# Varying a minibinder against an Hsp90 ATPase activator homologue

The target is the Activator of Hsp90 ATPase homologue 1/2-like C-terminal domain-containing protein from Pseudomonadota.

Target sequence: MTTTEIGVGYEVTIDRIFAAPRDLVFDCMTKAEHLARWWGPHQFDVPFAESDARPGGRIRLDMRGPEPYGTNPVHGEYEVVDRPDRLVMVLRAFQGADGSWGIEHRTSMAFTDAPEGGTRMHMTTVVLQASAEMLPALAGMKEGWSQSFEKLEAVLPALL

Starting binder sequence: MSEDERERRERMLRDLREAIAGLLDPAEEFVDRDDAGESVEDVRDELRRYVRDYMREEGLDEDDLPLVRMSLRLLIRERRFARR

Co-folded model of the target and the binder:
């Protein structure tokens, strides 16, 4: 167990355009069957997902990657579910044997119509708490999100 | 990607722990510097570059950077837990 917290207030911002209507993009961010198809960087999948997309509703995504990563659950709850405009969730990952979480972050997404068609998403992730050993993962958080959204882009055509 | 590159990547994914073993000491030193009060932003930026450079020098695919970084977190915790 680490006693040192790092990254509090660390922020990642991503702006991205998806070639799909806002309702569909929003549903991909909140429905378990969709989250299970795209959550996580390229070498990861999600063998288990639950999502109760309402304020206070629970979300759980079990991220699985090659060893030594294995399977690590992401747990959290929704704070704002304003379909199809705005989503805010608090997520926790890398739980240690003592029950403490390696990281906790608030991720906010705002969706608007893109002028050229499709949906513009503005995402901000703010780290609320992280243990010291999270430093390598924090150093690449934006790249990890970017790979996940590449997977979402690949899923969207089949849903149109 | 060439056939040799594809085979090397597949080998790395089967034994990631060994492929990135050389990152463990350096990465933990960066974590220790952050614990000692160095700027989080500076240490994080240096570690980001160090890992990318290591991957390039070892011929590892940069597409796997997120996997490597998240795996380093787990390996560092594992090592610290095994110490006393």
């Amino acid at each position: 167990m680490t006693t040192t917290e790092i990254g509090v207030g660390y922020e990642v911002t991503i702006d991205r355009i998806f070639a799909a209507p806002r309702d569909l993009v929003f549903d991909c961010m909140t429905k378990a069957e969709h989250l299970a198809r795209w959550w996580g960087p390229h070498q990861f999948d999600v063998p288990f997902a639950e999502s109760d997309a309402r304020p206070g509703g629970r979300i759980r995504l079990d991220m699985r990657g090659p060893e030594p990563y294995g399977t690590n659950p992401v747990h959290g709850e929704y704070e704002v579910v304003d379909r199809p405009d705005r989503l805010v969730m608090v997520l926790r990952a890398f739980q240690g044997a003592d029950g403490s979480w390696g990281i906790e972050h608030r991720t906010s997404m705002a969706f608007t119509d893109a002028p050229e068609g499709g949906t513009r998403m503005h995402m901000t992730t703010v780290v609320l708490q992280a243990s010291a050993e999270m430093l390598p993962a924090l150093a690449g958080m934006k790249e990890g999100w970017s790979q996940s959204f590449e997977k979402l882009e690949a899923v969207l055509p089949a849903l149109l | 990607m060439s056939e040799d590159e594809r085979e090397r990547r597949e080998r790395m994914l089967r034994d990631l722990r060994e492929a990135i073993a050389g990152l463990l000491d350096p990465a933990e030193e960066f974590v220790d510097r952050d614990d000692a009060g160095e700027s989080v932003e500076d240490v994080r930026d240096e570690l980001r570059r160090y890992v990318r450079d290591y991957m390039r020098e070892e011929g590892l695919d940069e597409d796997d950077l997120p996997l490597v970084r998240m795996s380093l977190r787990l390996l560092i915790r594992e090592r610290r837990f095994a110490r006393r």

All structures and binding effects here are predicted from computer models, not measured.

## R17A+R77G

In the R17A+R77G variant, predicted recognition of the target is far poorer than in the parent sequence, here the starting binder. Binder Arg17 only grazes target Pro68, but Arg77 forms a salt bridge with target Glu133. Glycine removes that charge and may loosen helix 3, although the variant has no reliable pose and either mutation could be responsible.

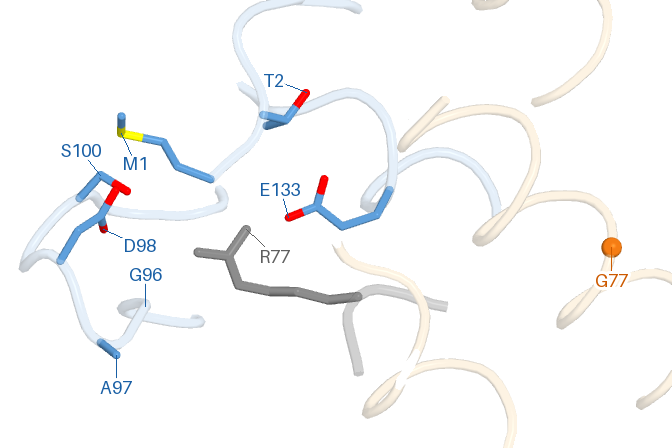
R77G overlaid on the parent pose near target Ser100 and Glu133, with the old side chain gray, the new residue orange and target residues blue. Dashes in these pictures mark polar contacts in a single prediction; the text goes by what most predictions agree on, which may be fewer bonds.

## L67S+I76R

Basically, L67S+I76R pushes predicted binding sharply downward. In helix 3, binder Leu67 rests against target Gln43, Phe44 and Pro66, while Ile76 meets target Glu133. No trustworthy complex emerges, but small, polar serine probably cannot replace leucine's hydrophobic packing.

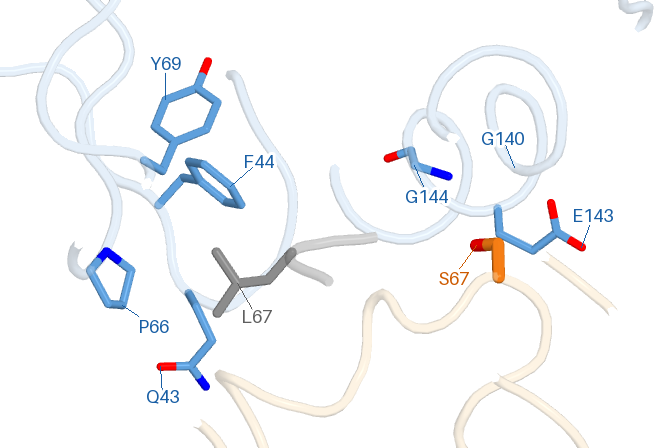
L67S on the parent pose, beside target Gln43, Phe44 and Pro66.

## R17E+D63Q

It would seem that R17E+D63Q leaves computed affinity much lower. Binder Asp63, in a loop, hydrogen-bonds to target His42 and Gln147. Longer, neutral glutamine may spoil that geometry, but the pose is uncertain, and the charge reversal at binder position 17 could also contribute.

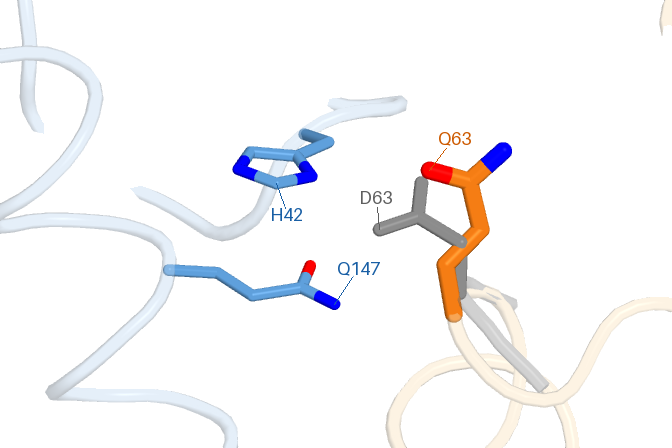
D63Q on the parent pose, with target His42 and Gln147.

## L67I+M70R

The predicted verdict on L67I+M70R is a severely impaired binder. Binder Met70 nestles among target Pro41, Phe44, Tyr69 and Phe94, a largely aromatic patch likely to disfavor a charge. Isoleucine also changes the shape of binder position 67. With no dependable pose, both explanations remain open.

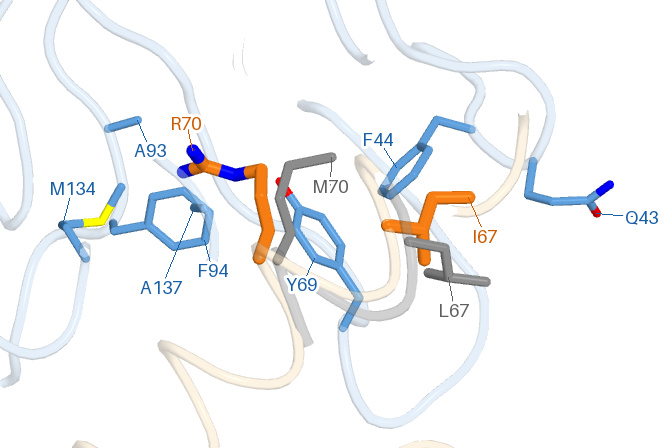
M70R and L67I on the parent pose, near target Phe44, Tyr69 and Phe94.

## R9L+D35F

What R9L+D35F does to modelled binding is weaken it greatly. In helix 1, binder Arg9 just brushes target Gln43, and Asp35 skims target Thr4 and Ala132. The variant cannot be placed reliably, and such faint contacts do not explain the loss.

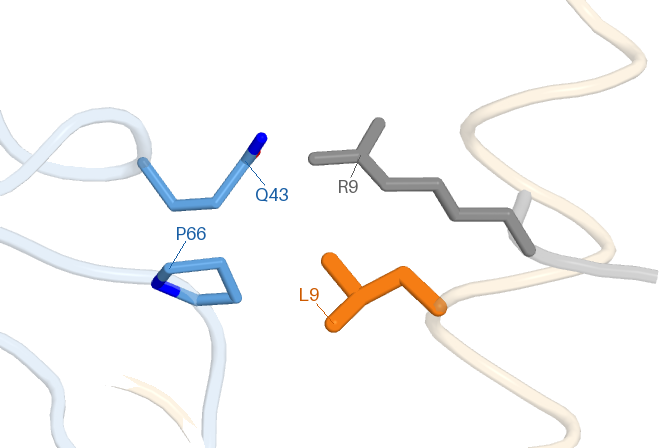
R9L on the parent pose, near target Gln43 and Pro66.

## D35E+L74K

With D35E+L74K set against the parent sequence, a large predicted advantage goes to the variant. Binder Leu74 lies against target Tyr69 and Phe94. Lysine keeps the Tyr69 contact, adds Pro68 and hydrogen-bonds to its backbone, plausibly because it combines a greasy stem with a polar tip. The longer binder Glu35 now rests on target Ala132. Neither mutation can be credited alone, and both join the parent sequence.

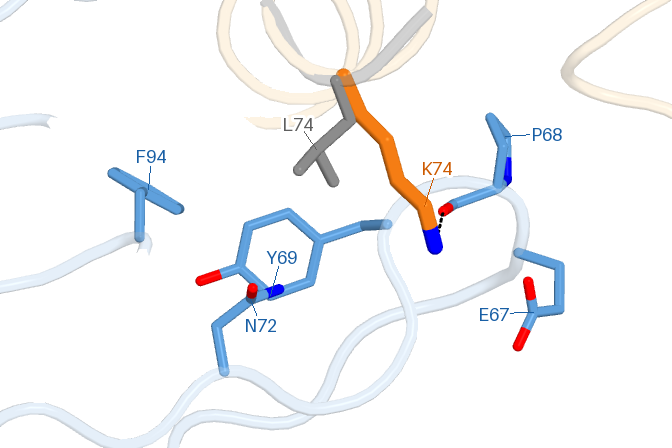
L74K beside target Pro68, Tyr69 and Phe94.

## R17K+L72H

In the R17K+L72H variant, computed recognition falls far below that of the parent sequence. Lysine preserves the charge at binder position 17, whereas histidine replaces a leucine lying against target Pro136. A polar ring may suit that nonpolar contact poorly, though no credible pose is available to check.

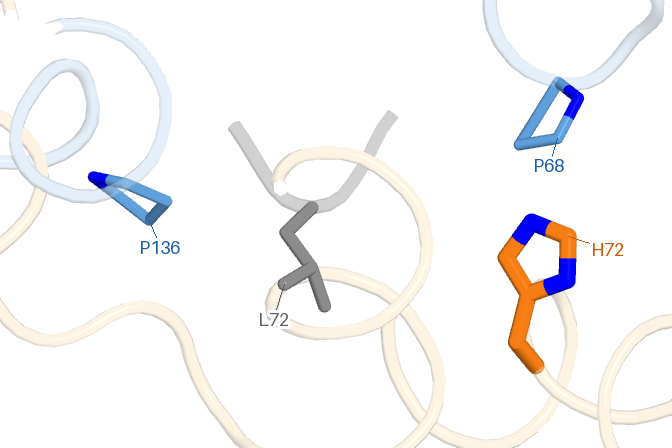
L72H on the parent pose, with target Pro68 and Pro136.

## D64E+R73L

Essentially, D64E+R73L moves predicted binding nowhere. Either acid at binder position 64 scarcely reaches target Gln43. Leucine at binder position 73 retains target Phe94 and Met134 and trades Glu133 for Pro136 and Ala137. Meanwhile, binder Met70 loses some packing and Lys74 switches its hydrogen bond to target Asn72. Gains and losses may cancel, and neither mutation is kept.

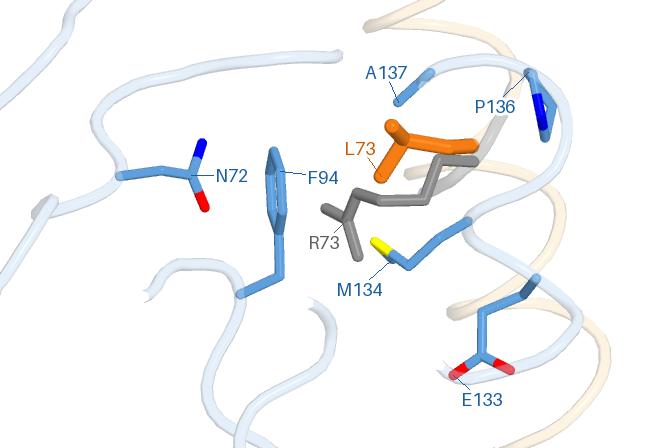
R73L among target Phe94, Met134, Pro136 and Ala137.

## I76R

It appears that I76R leaves expected affinity far lower. Binder Ile76 touches target Glu133, so arginine might seem to offer a salt bridge, yet no convincing complex results. Compact packing may matter more here than opposite charges. This also means the L67S+I76R loss cannot be pinned on serine alone.

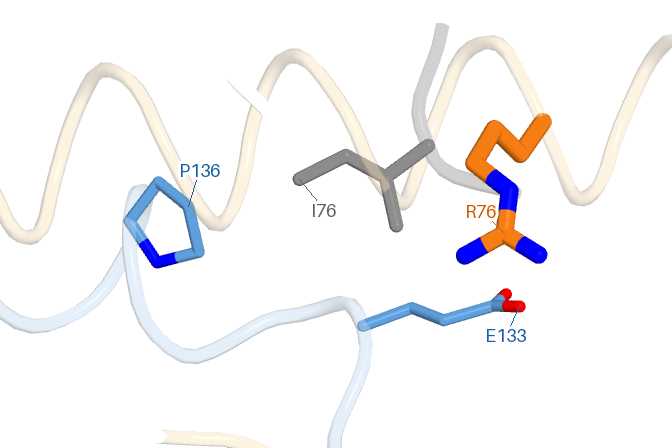
I76R beside target Glu133 and Pro136.

## L67Y

For L67Y, the computed verdict is a greatly impaired binder. Binder Leu67 fits against target Gln43, Phe44 and Pro66, where tyrosine's ring may be too bulky. The variant's placement is too uncertain to confirm crowding.

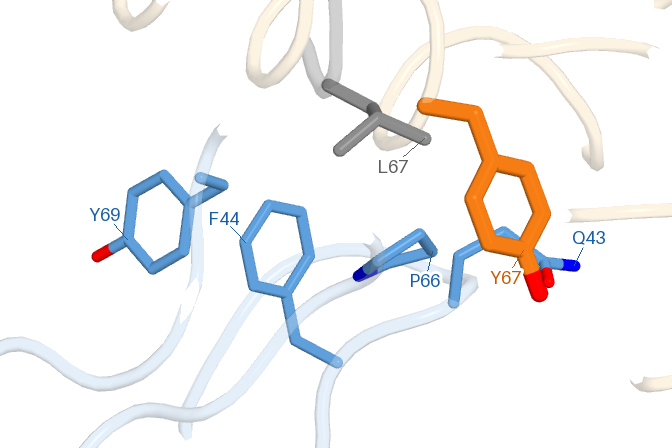
L67Y on the parent pose, near target Gln43, Phe44 and Pro66.

## L67T

What L67T does to predicted binding is weaken it severely. Binder Thr67 still touches target Phe44 and Pro66 and gains a hydrogen bond to Gln43, while contacts shift along helix 1. That bond apparently cannot repay the loss of leucine's nonpolar bulk and shape, so Leu67 stays.

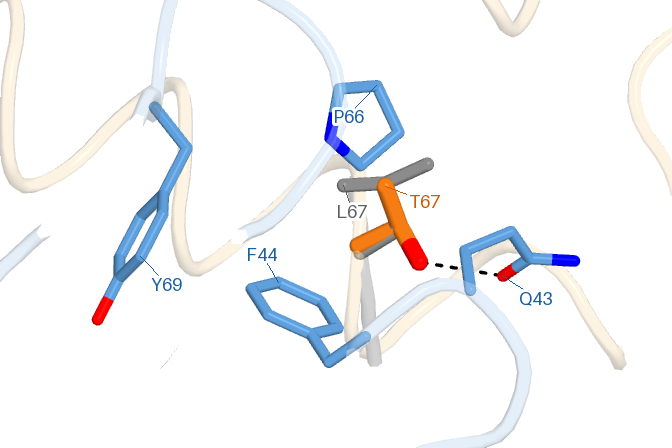
L67T against target Gln43, Phe44 and Pro66.

## R73A

Between R73A and the parent sequence, the modelled binding advantage lies with the variant. Binder Ala73 keeps target Phe94 and Met134 but gives up Glu133, and neighboring Lys74 now reaches target Phe94. Alanine favors helices and may ease crowding, which would fit the lack of gain from bulkier leucine in D64E+R73L. R73A is carried forward.

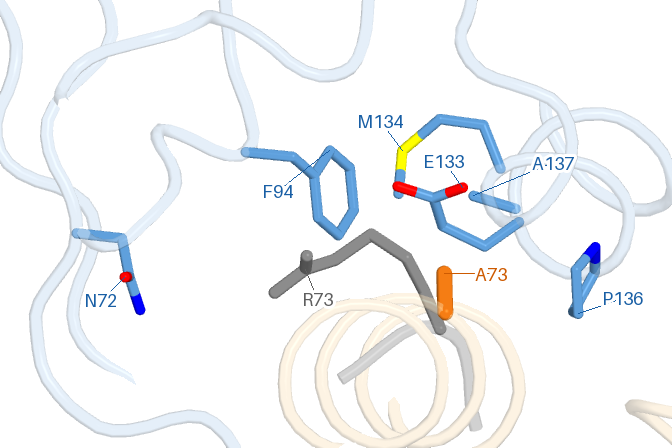
R73A near target Phe94, Glu133 and Met134.

## R17Y+M70E

In the R17Y+M70E variant, expected recognition is much poorer than in the parent sequence. Tyrosine replaces binder Arg17, which by now leans on target Pro68, and glutamate brings a charge to the aromatic patch around binder Met70. Variants with either charge at position 70 fare badly, suggesting a hydrophobic requirement, though both carry a second mutation and lack a reliable pose.

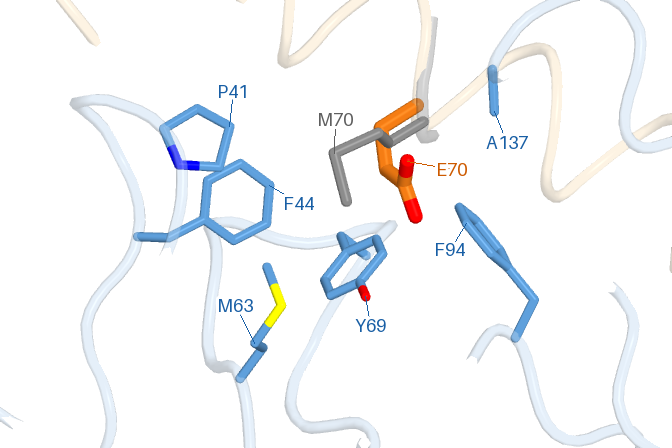
M70E on the parent pose, among target Phe44, Tyr69 and Phe94.

## R69L

Put simply, R69L pushes computed binding upward. Binder Arg69 contacts target Gly140, whereas leucine settles against Pro136 and Ala139. A shorter, nonpolar side chain probably matches this hydrophobic stretch of target helix better. R69L enters the parent sequence.

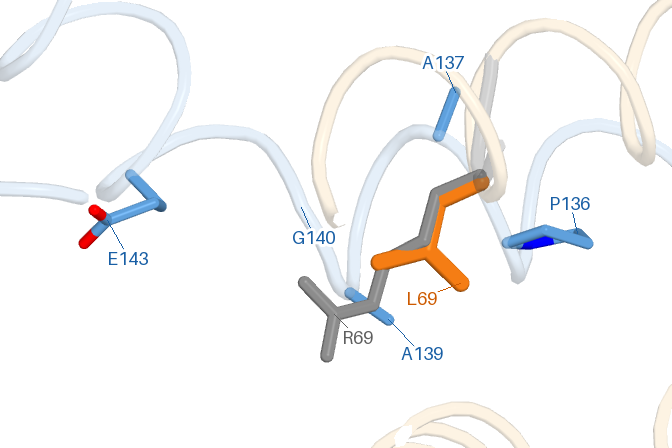
R69L alongside target Pro136, Ala139 and Gly140.

## A21Y+D34V

It would seem that A21Y+D34V leaves predicted affinity higher. In helix 1, binder Ala21 has no consistent partner, while tyrosine reaches target Pro68. Binder Asp34 only skims target Ile6 and Leu135, while valine packs against Leu135. Added nonpolar contact may explain the gain, although the mutations are not tested separately. Both are kept.

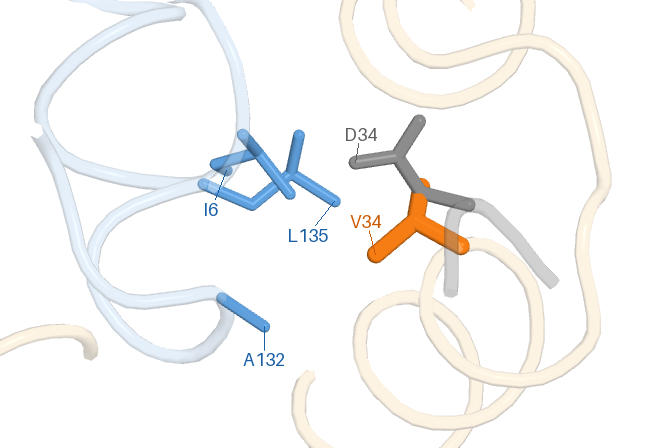
D34V near target Ile6, Ala132 and Leu135.

## A21Y+D34V+D35E+R69L+R73A+L74K

These accumulated mutations give the best design of the series, predicted to bind far better than the start.

Final binder sequence: MSEDERERRERMLRDLREAIYGLLDPAEEFVDRVEAGESVEDVRDELRRYVRDYMREEGLDEDDLPLVLMSLAKLIRERRFARR

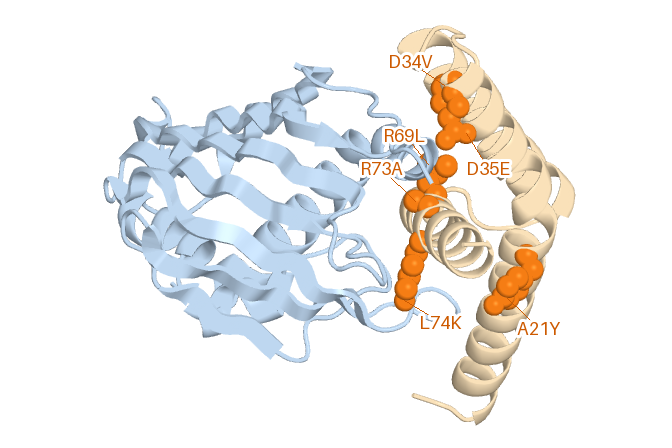
The final complex, with the target pale blue, the binder pale orange and the changed side chains as orange spheres.

## What the target wants from a binder

The predictions favor a hydrophobic face on binder helix 3. Leu67 and Met70 cover the patch around target Phe44, while Leu69, Leu72 and a small Ala73 meet the target helix around Pro136. Helix 1 extends the packing, with Tyr21 on target Pro68, Val34 on Leu135 and Glu35 on Ala132, although support for these comes only from paired mutations.

The favored polar residues have specific partners. Binder Asp63 hydrogen-bonds to target His42 and Gln147, Arg77 pairs with target Glu133, and Lys74 bonds to the target's loop backbone, at Tyr69 in the final model.

The predictions argue most directly against tyrosine or threonine at binder position 67 and arginine at 76. Less certainly, they disfavor a charge at 70, histidine at 72, and the loss of Asp63 or Arg77. Overall, they favor preserving well-fitted nonpolar side chains over trading them for a possible hydrogen bond or salt bridge.